The target, from the Chaperone DnaJ C-terminal domain-containing protein of a Dehalococcoidia bacterium: MRIAGKGKQSYARGASGDLYLVVSVKPHQRFERRGNDLYEEVAVPLTVAVLGGEVQVPTLKGKLALKIPPETQNGRAFRLAGQGMPHLGDSSYGDLLAEVSVVLPTKLSEEEKKLFERLSQLRSNS

The starting design, an 89-residue minibinder: DLENELRIRIRPDNRATLLDGGRPVNAPNARAVIDERPDSLNILITLSEDPRLDLDLRFDKDRGTVRVFFIRGKTVHFLGEGRAKISVQ

Backbone model:
Amino acid sequence: MRIAGKGKQSYARGASGDLYLVVSVKPHQRFERRGNDLYEEVAVPLTVAVLGGEVQVPTLKGKLALKIPPETQNGRAFRLAGQGMPHLGDSSYGDLLAEVSVVLPTKLSEEEKKLFERLSQLRSNS
Amino acid sequence: DLENELRIRIRPDNRATLLDGGRPVNAPNARAVIDERPDSLNILITLSEDPRLDLDLRFDKDRGTVRVFFIRGKTVHFLGEGRAKISVQ
Repeated sequence: MRIAGKGKQSYARGASGDLYLVVSVKPHQRFERRGNDLYEEVAVPLTVAVLGGEVQVPTLKGKLALKIPPETQNGRAFRLAGQGMPHLGDSSYGDLLAEVSVVLPTKLSEEEKKLFERLSQLRSNS
Repeated sequence: DLENELRIRIRPDNRATLLDGGRPVNAPNARAVIDERPDSLNILITLSEDPRLDLDLRFDKDRGTVRVFFIRGKTVHFLGEGRAKISVQ
């Protein structure tokens, strides 16, 4: 005797039965899905945003180094081609839109505080 | 949200047809292998043999969830966890 627990169903089919599936998935919560394109915020340290450098960006295919130009503003978006969801019919991929979220340092050392004070002086004199 | 839905019809002879976001998937010879157990339903759809492309759907009947993997050759991409509606006609 098959004991069906509440919520268990059998999808066994007869000779003429079709199985219909409607499937909706989301990737990791860090991504927002927009069709086959993905969106994420990428934390960029202040010094990397100002001076340029690289940050590691998580993607579905693993981590990817993203070059950050000097003087990159908060909110700038970078399109990473082919780092989105796959198109099932032809193995192509959507894109990943990576938006810069600049991270300001906290718990400053005394030396770091002096450097920010000096920077403040330079900007106010210009 | 049709942009994020995959609709699949599997006929009794296990031929499969797919709509991805409402658009037909170009996989004219797609075939499914179905493995149903008391607590799970696993469906492997071979979309293409050359290049080898598979879609692997792992349903948990108790949670009502599905884990979806896209397989390209030996590379497995976990596409995420979601929900599914399943019916037989």

The site centred on the target strand from D18 to K26. The binder's first and last strands paired with it on either side through backbone hydrogen bonds, while other binder residues met the target loops around Y11 and L88. All structures and outcomes here were computed, with no binding measurements behind them.

Each variant was compared with the parent sequence, meaning the best design up to that point. Mutations are always in the binder, and target residues are identified as such.

With L41→V/G82→F, the variant matched the parent sequence in predicted binding and was not kept. V41 lay against target Y11, as the leucine had. The glycine had only grazed the target, whereas F82 covered target V23 through K26. However, I43 and F59 lost contact with target L21 while L57 gained it, so packing seems to have been redistributed without net benefit.

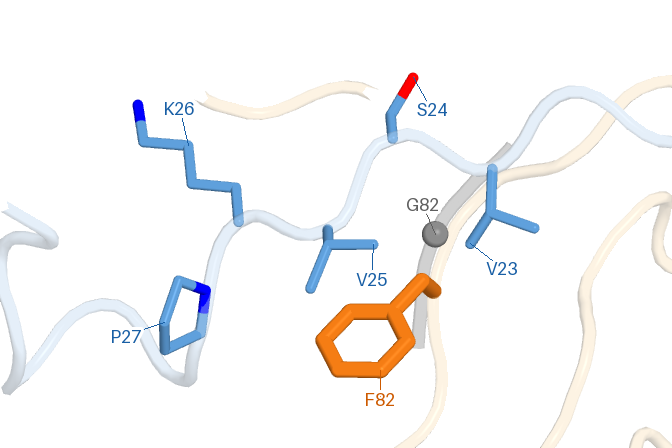
G82→F beside target V23 through P27, with the old side chain gray, the new one orange and target residues blue. These views use one predicted model apiece and draw its polar contacts as dashes; the description keeps to bonds found in a majority of the models.

With I8→L/P12→R in place, modelled binding was about the same, and the parent sequence stayed. L8 preserved both the backbone pairing and the packing with target L21, as suits a similarly sized aliphatic residue. R12 still met target S16 and G17, though no longer A15, suggesting that this loop did not require proline.

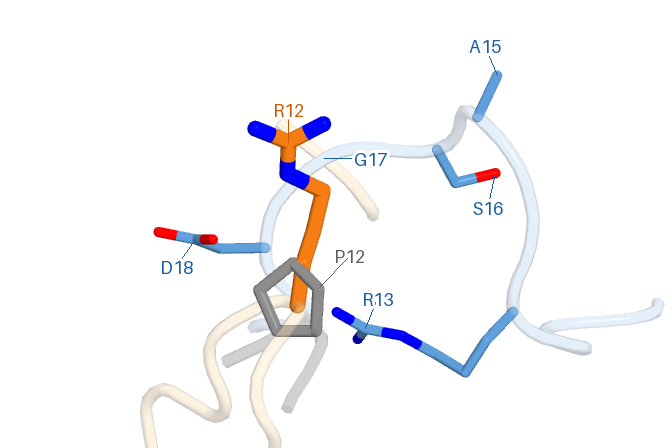
P12→R beside target R13 and A15 through D18.

The predicted affinity of L79→K/K85→R trailed that of the parent sequence. No reliable bound structure emerged, leaving only the old contacts to interpret. L79 had rested on target M85 and P86, a nonpolar patch probably ill suited to a charge. K85 had paired with target V22 through its backbone, which arginine could in principle also do.

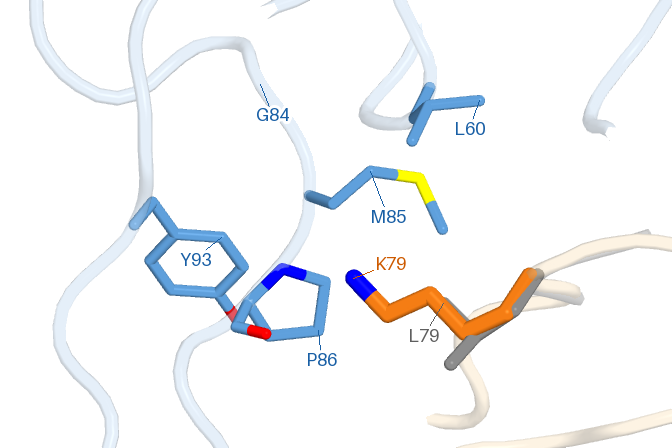
L79→K, overlaid on the parent sequence's pose, near target M85, P86 and Y93.

The R9→W/L57→T mutant looked like a large step backward in the predictions, and its placement was uncertain. R9 had formed a salt bridge with target D18 and packed against target Y20; tryptophan cannot supply that charge. L57 had hardly reached target L21, but a polar threonine there may have weakened the binder's own core.

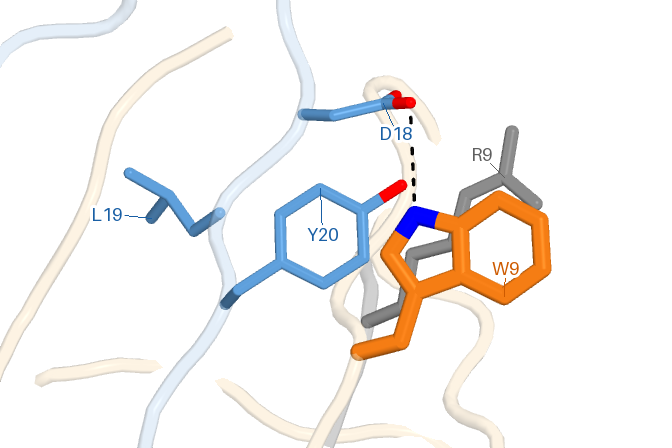
R9→W beside target D18, L19 and Y20.

E3→K/E81→W left the parent sequence the better predicted binder and gave no dependable pose. E3 had been loosely associated with target R33 through G35, and E81 had paired with the backbone of target K26. Both mutations removed negative charge near basic target residues, a plausible but unproven cause.

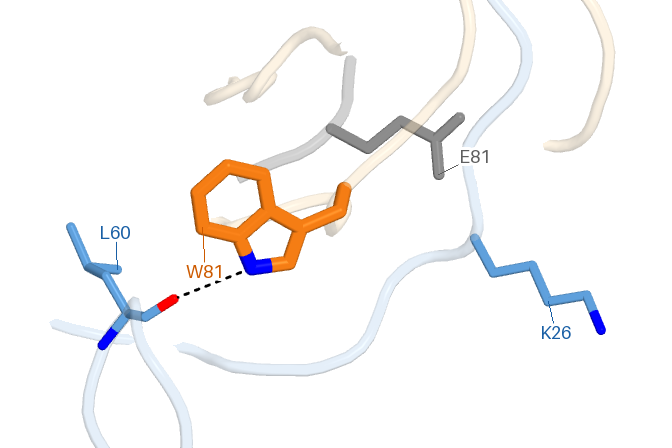
E81→W beside target K26 and L60.

With N14→H/L79→A, computed binding was weaker, and the complex could not be modelled with confidence. N14 had hydrogen-bonded to target R13, a bond histidine might not reproduce. Alanine offers target M85 and P86 much less surface than leucine did. Both replacements of L79 thus accompanied losses, although neither was tested alone.

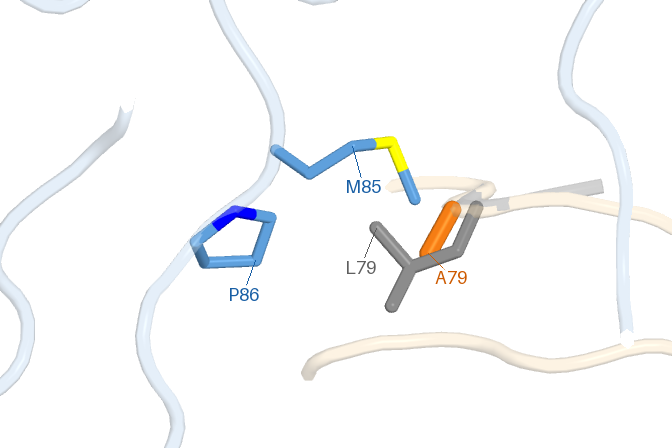
L79→A, overlaid on the parent sequence's pose, near target M85 and P86.

The expected affinity of N4→M/L55→A fell below that of the parent sequence, again without a trustworthy pose. N4 had lain against target R33, and L55 against target L88. Methionine gave up a polar amide beside a charged residue, and alanine shortened a hydrophobic side chain; either could have mattered.

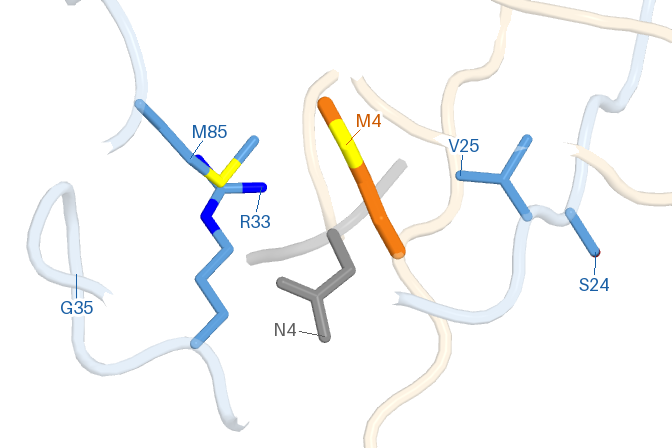
N4→M near target V25, R33 and G35.

The L6→I/Q89→K mutant looked like a wash in the models and was set aside. I6 retained the backbone bond to target V23 and the packing on target L88. K89, like the glutamine, paired with the backbone of target D18 and lay against target Y20. Its added charge brought no salt bridge.

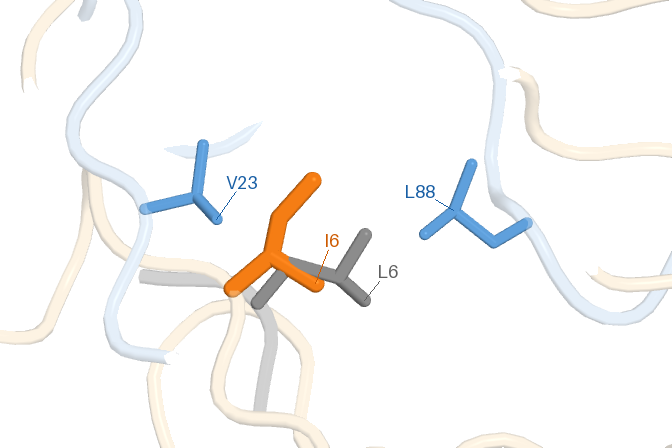
L6→I beside target V23 and L88.

L53→I/R72→K produced an equally good predicted binder, so the parent sequence stood. Position 53 stayed marginal, brushing target S91 instead of target L88. K72 rested on target S91 as the arginine had, consistent with one long basic side chain standing in for another.

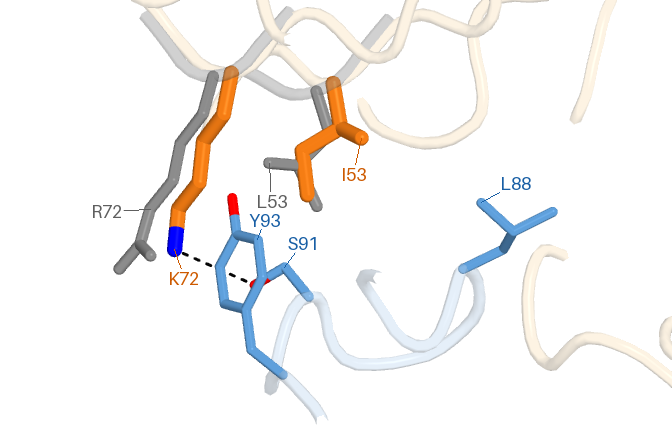
R72→K and L53→I near target L88, S91 and Y93.

With L6→I/P12→Q, predicted binding was essentially unchanged, and neither mutation was retained. I6 kept its backbone bond to target V23 but this time lost contact with target L88. Q12 exchanged proline's packing on target A15 and S16 for a hydrogen bond to the A15 backbone, while still touching target G17.

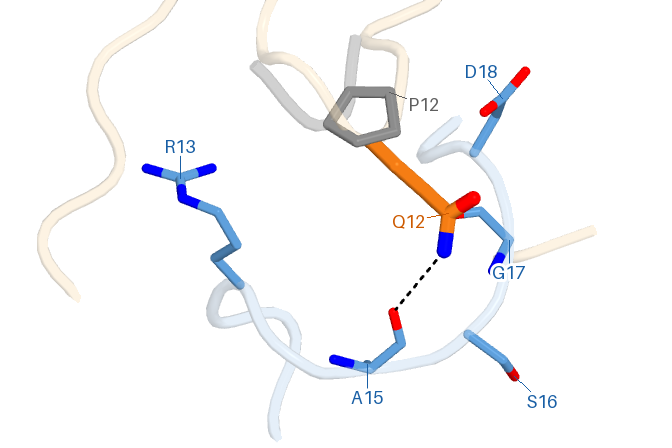
P12→Q beside target R13 and A15 through D18.

The predicted affinity of E5→D/R83→K exceeded that of the parent sequence, and this variant took its place. Both mutations preserved charge and contacts: D5 lay on target V22, and K83 paired with the backbone of target S24. Nearby, E3 gained packing on target R34 and N4 a hydrogen bond to the target R33 backbone, although L47 lost target L88. A better-seated N-terminal loop may explain the gain, but neither mutation can be credited alone.

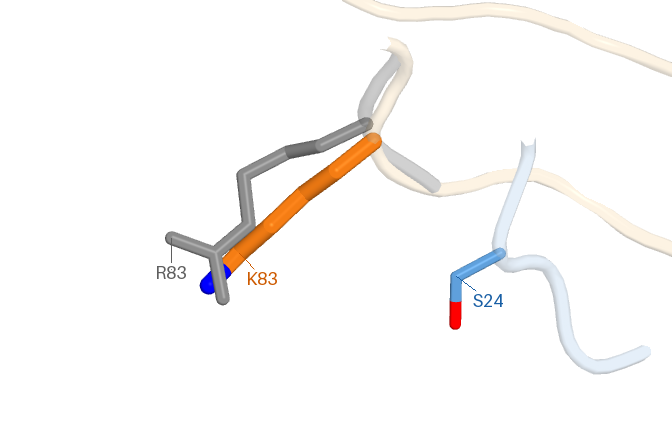
R83→K beside target S24.

The F70→L/Q89→N mutant looked like a further predicted improvement and became the parent sequence. L70 still packed on target P86 and L88, so that patch apparently did not need an aromatic ring. N89 kept the backbone bond to target D18 and the contact with target Y20. Since L79 also lost target M85, the contacts did not explain the gain.

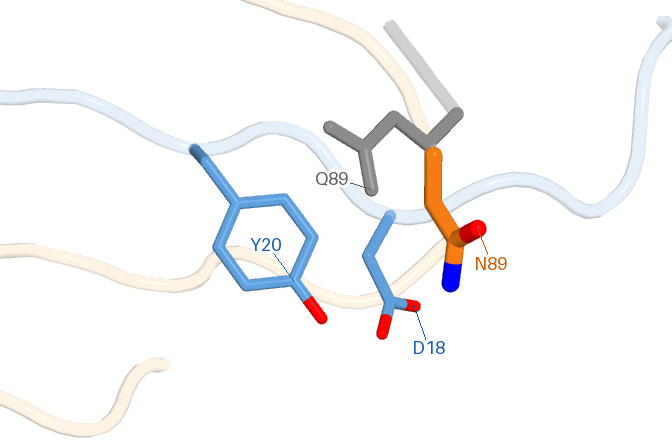
Q89→N beside target D18 and Y20.

L6→Y/I8→W left the parent sequence by far the better predicted binder and yielded no reliable pose. L6 and I8 had paired with target V23 and L21, their side chains packing on target L88 and L21, respectively. Given that aliphatic swaps had been tolerated at both positions, the large rings probably crowded the strand pairing.

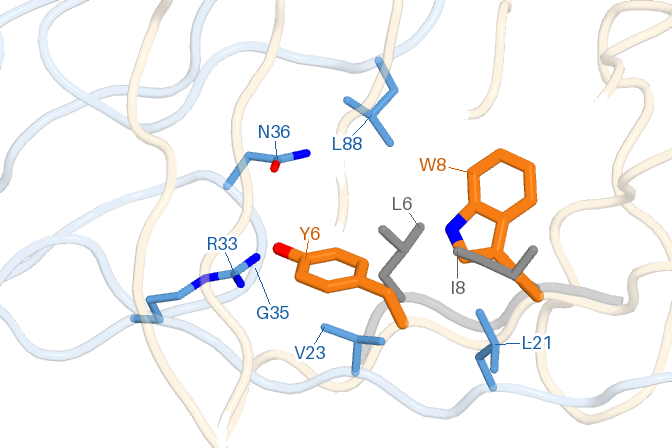
L6→Y and I8→W, overlaid on the parent sequence's pose, near target L21, V23 and L88.

With I34→Y/L70→V in place, modelled binding was weaker. Y34 packed on target L19, which the isoleucine had scarcely reached. V70, however, lost target P86 and only skimmed target L88, suggesting that valine was too short where leucine and phenylalanine had sufficed. R11 also lost its backbone hydrogen bond to target R13, so disturbance near the tyrosine may have contributed.

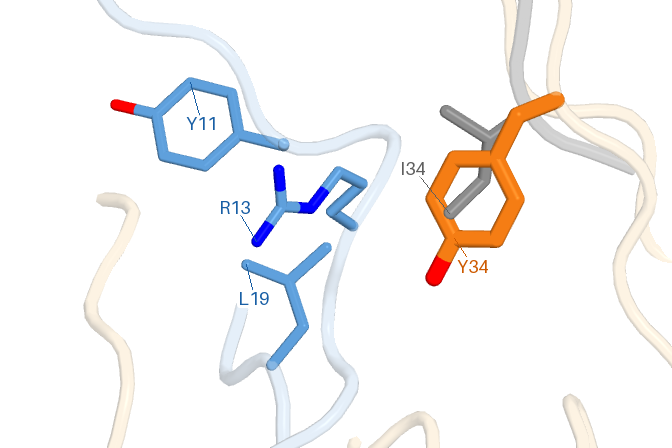
I34→Y beside target Y11, R13 and L19.

The computed affinity of I8→F/I10→E fell far short of the parent sequence's, with no credible bound structure. The isoleucines had paired with, and packed against, target L21 and L19. Phenylalanine again put a ring at position 8, while glutamate would bring a charge against a leucine. Either could plausibly disrupt this hydrophobic stretch.

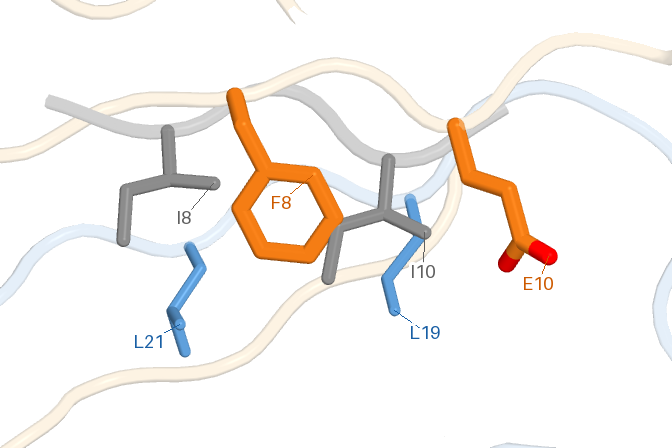
I8→F and I10→E beside target L19 and L21.

The V25→Y/L55→F mutant looked like a major setback in predicted binding, and its pose was unresolved. Binder V25 and L55 had both been in contact with target L88 in the starting design. Enlarging both may have left that leucine too little room. Position 55 had now accompanied losses when made either smaller or larger, always with another mutation.

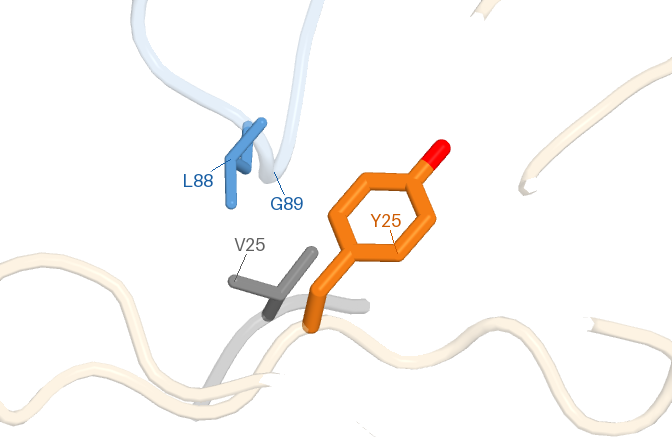
Binder V25→Y beside target L88 and G89.

With L53→V/V66→I, the variant outperformed the parent sequence as a predicted binder and replaced it. Position 53 went from grazing target G89 to having no consistent contact. I66, longer by one carbon, packed on target V23, which valine had hardly reached. F59 and binder K61 also gained target Y11, and L79 regained target M85, while A84 lost target V23. Better hydrophobic filling is a reasonable inference, though the mutations were not separated.

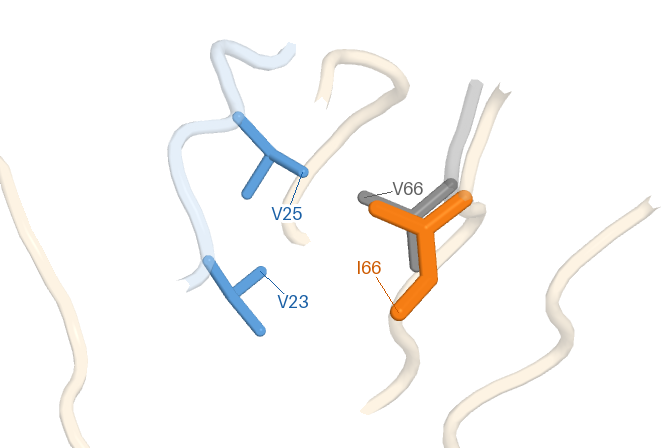
V66→I beside target V23 and V25.

With D20→H/L41→I, expected binding was weaker. D20 had touched target L88, whereas H20 hydrogen-bonded to target R33 and packed on target G35. I41 still met target Y11, but F59 and binder K61 lost it. Valine at 41 had been tolerated earlier, so branching alone was an unlikely cause; the looser packing around that tyrosine may have outweighed the new bond.

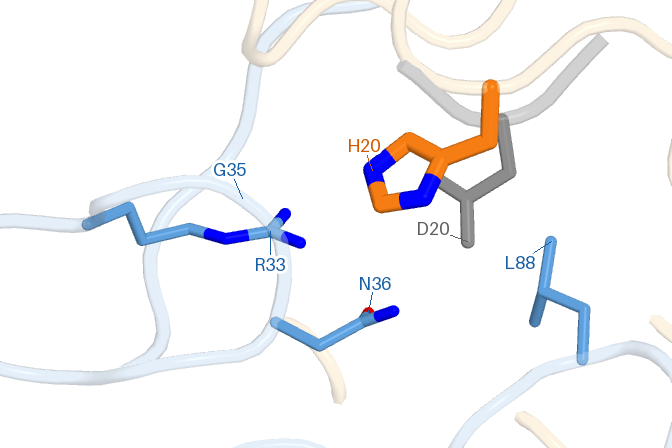
D20→H near target R33, G35, N36 and L88.

The predicted affinity of P12→Y/L47→R trailed that of the parent sequence despite new hydrogen bonds. Y12 kept proline's packing on target A15 and S16 and added backbone bonds to target G17 and D18. R47 bonded to the backbone of target L88, which leucine had only brushed. Meanwhile, I10 lost its bond to target R13, and binder K61 its packing on target K8. Those losses, or the cost of replacing a hydrophobic residue with a charge, may have dominated.

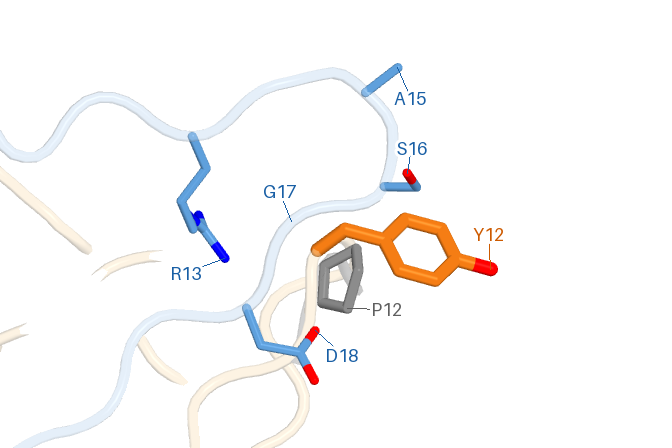
P12→Y beside target R13 and A15 through D18.

The best design overall carried E5→D/L53→V/V66→I/F70→L/R83→K/Q89→N. It was predicted to bind far better than the starting design, with a confidently modelled interface.

Its sequence: DLENDLRIRIRPDNRATLLDGGRPVNAPNARAVIDERPDSLNILITLSEDPRVDLDLRFDKDRGTIRVFLIRGKTVHFLGEGKAKISVN

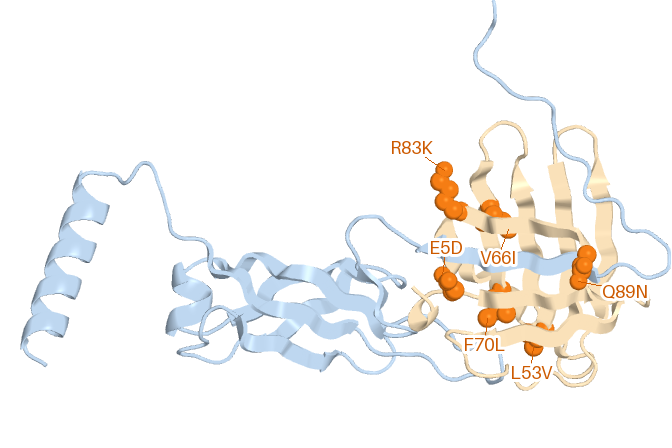
The whole final complex, with the target pale blue, the binder pale orange and side chains that differ from the start as orange spheres.

The predictions favored a binder that held the target's D18 to K26 strand from both sides, through the backbones of positions 6, 8 and 10 and of 81, 83, 85, 87 and 89. Medium aliphatic side chains suited 6, 8 and 10, facing target L88, L21 and L19. Isoleucine at 66 reached target V23, and leucines at 70 and 79 covered the patch formed by target M85, P86 and L88. Hydrophobic L41, F59 and I86 surrounded target Y11. At the polar margins, the best model retained R9 against target D18, N14 against target R13, and acidic D39 and D62 against target K8. Positions 12 and 89 accepted several polar side chains.

Because mutations came in pairs, the warnings apply to combinations. The predictions disfavored variants with aromatic bulk at 6, 8, 25 or 55, a charge at the hydrophobic positions 10, 47 or 79, shortened side chains at 55 or 79, valine at 70, or loss of arginine at 9. Extra contacts alone did not ensure better predicted binding. What the models favored were small adjustments of size and shape that preserved the strand pairing and the character of each side chain.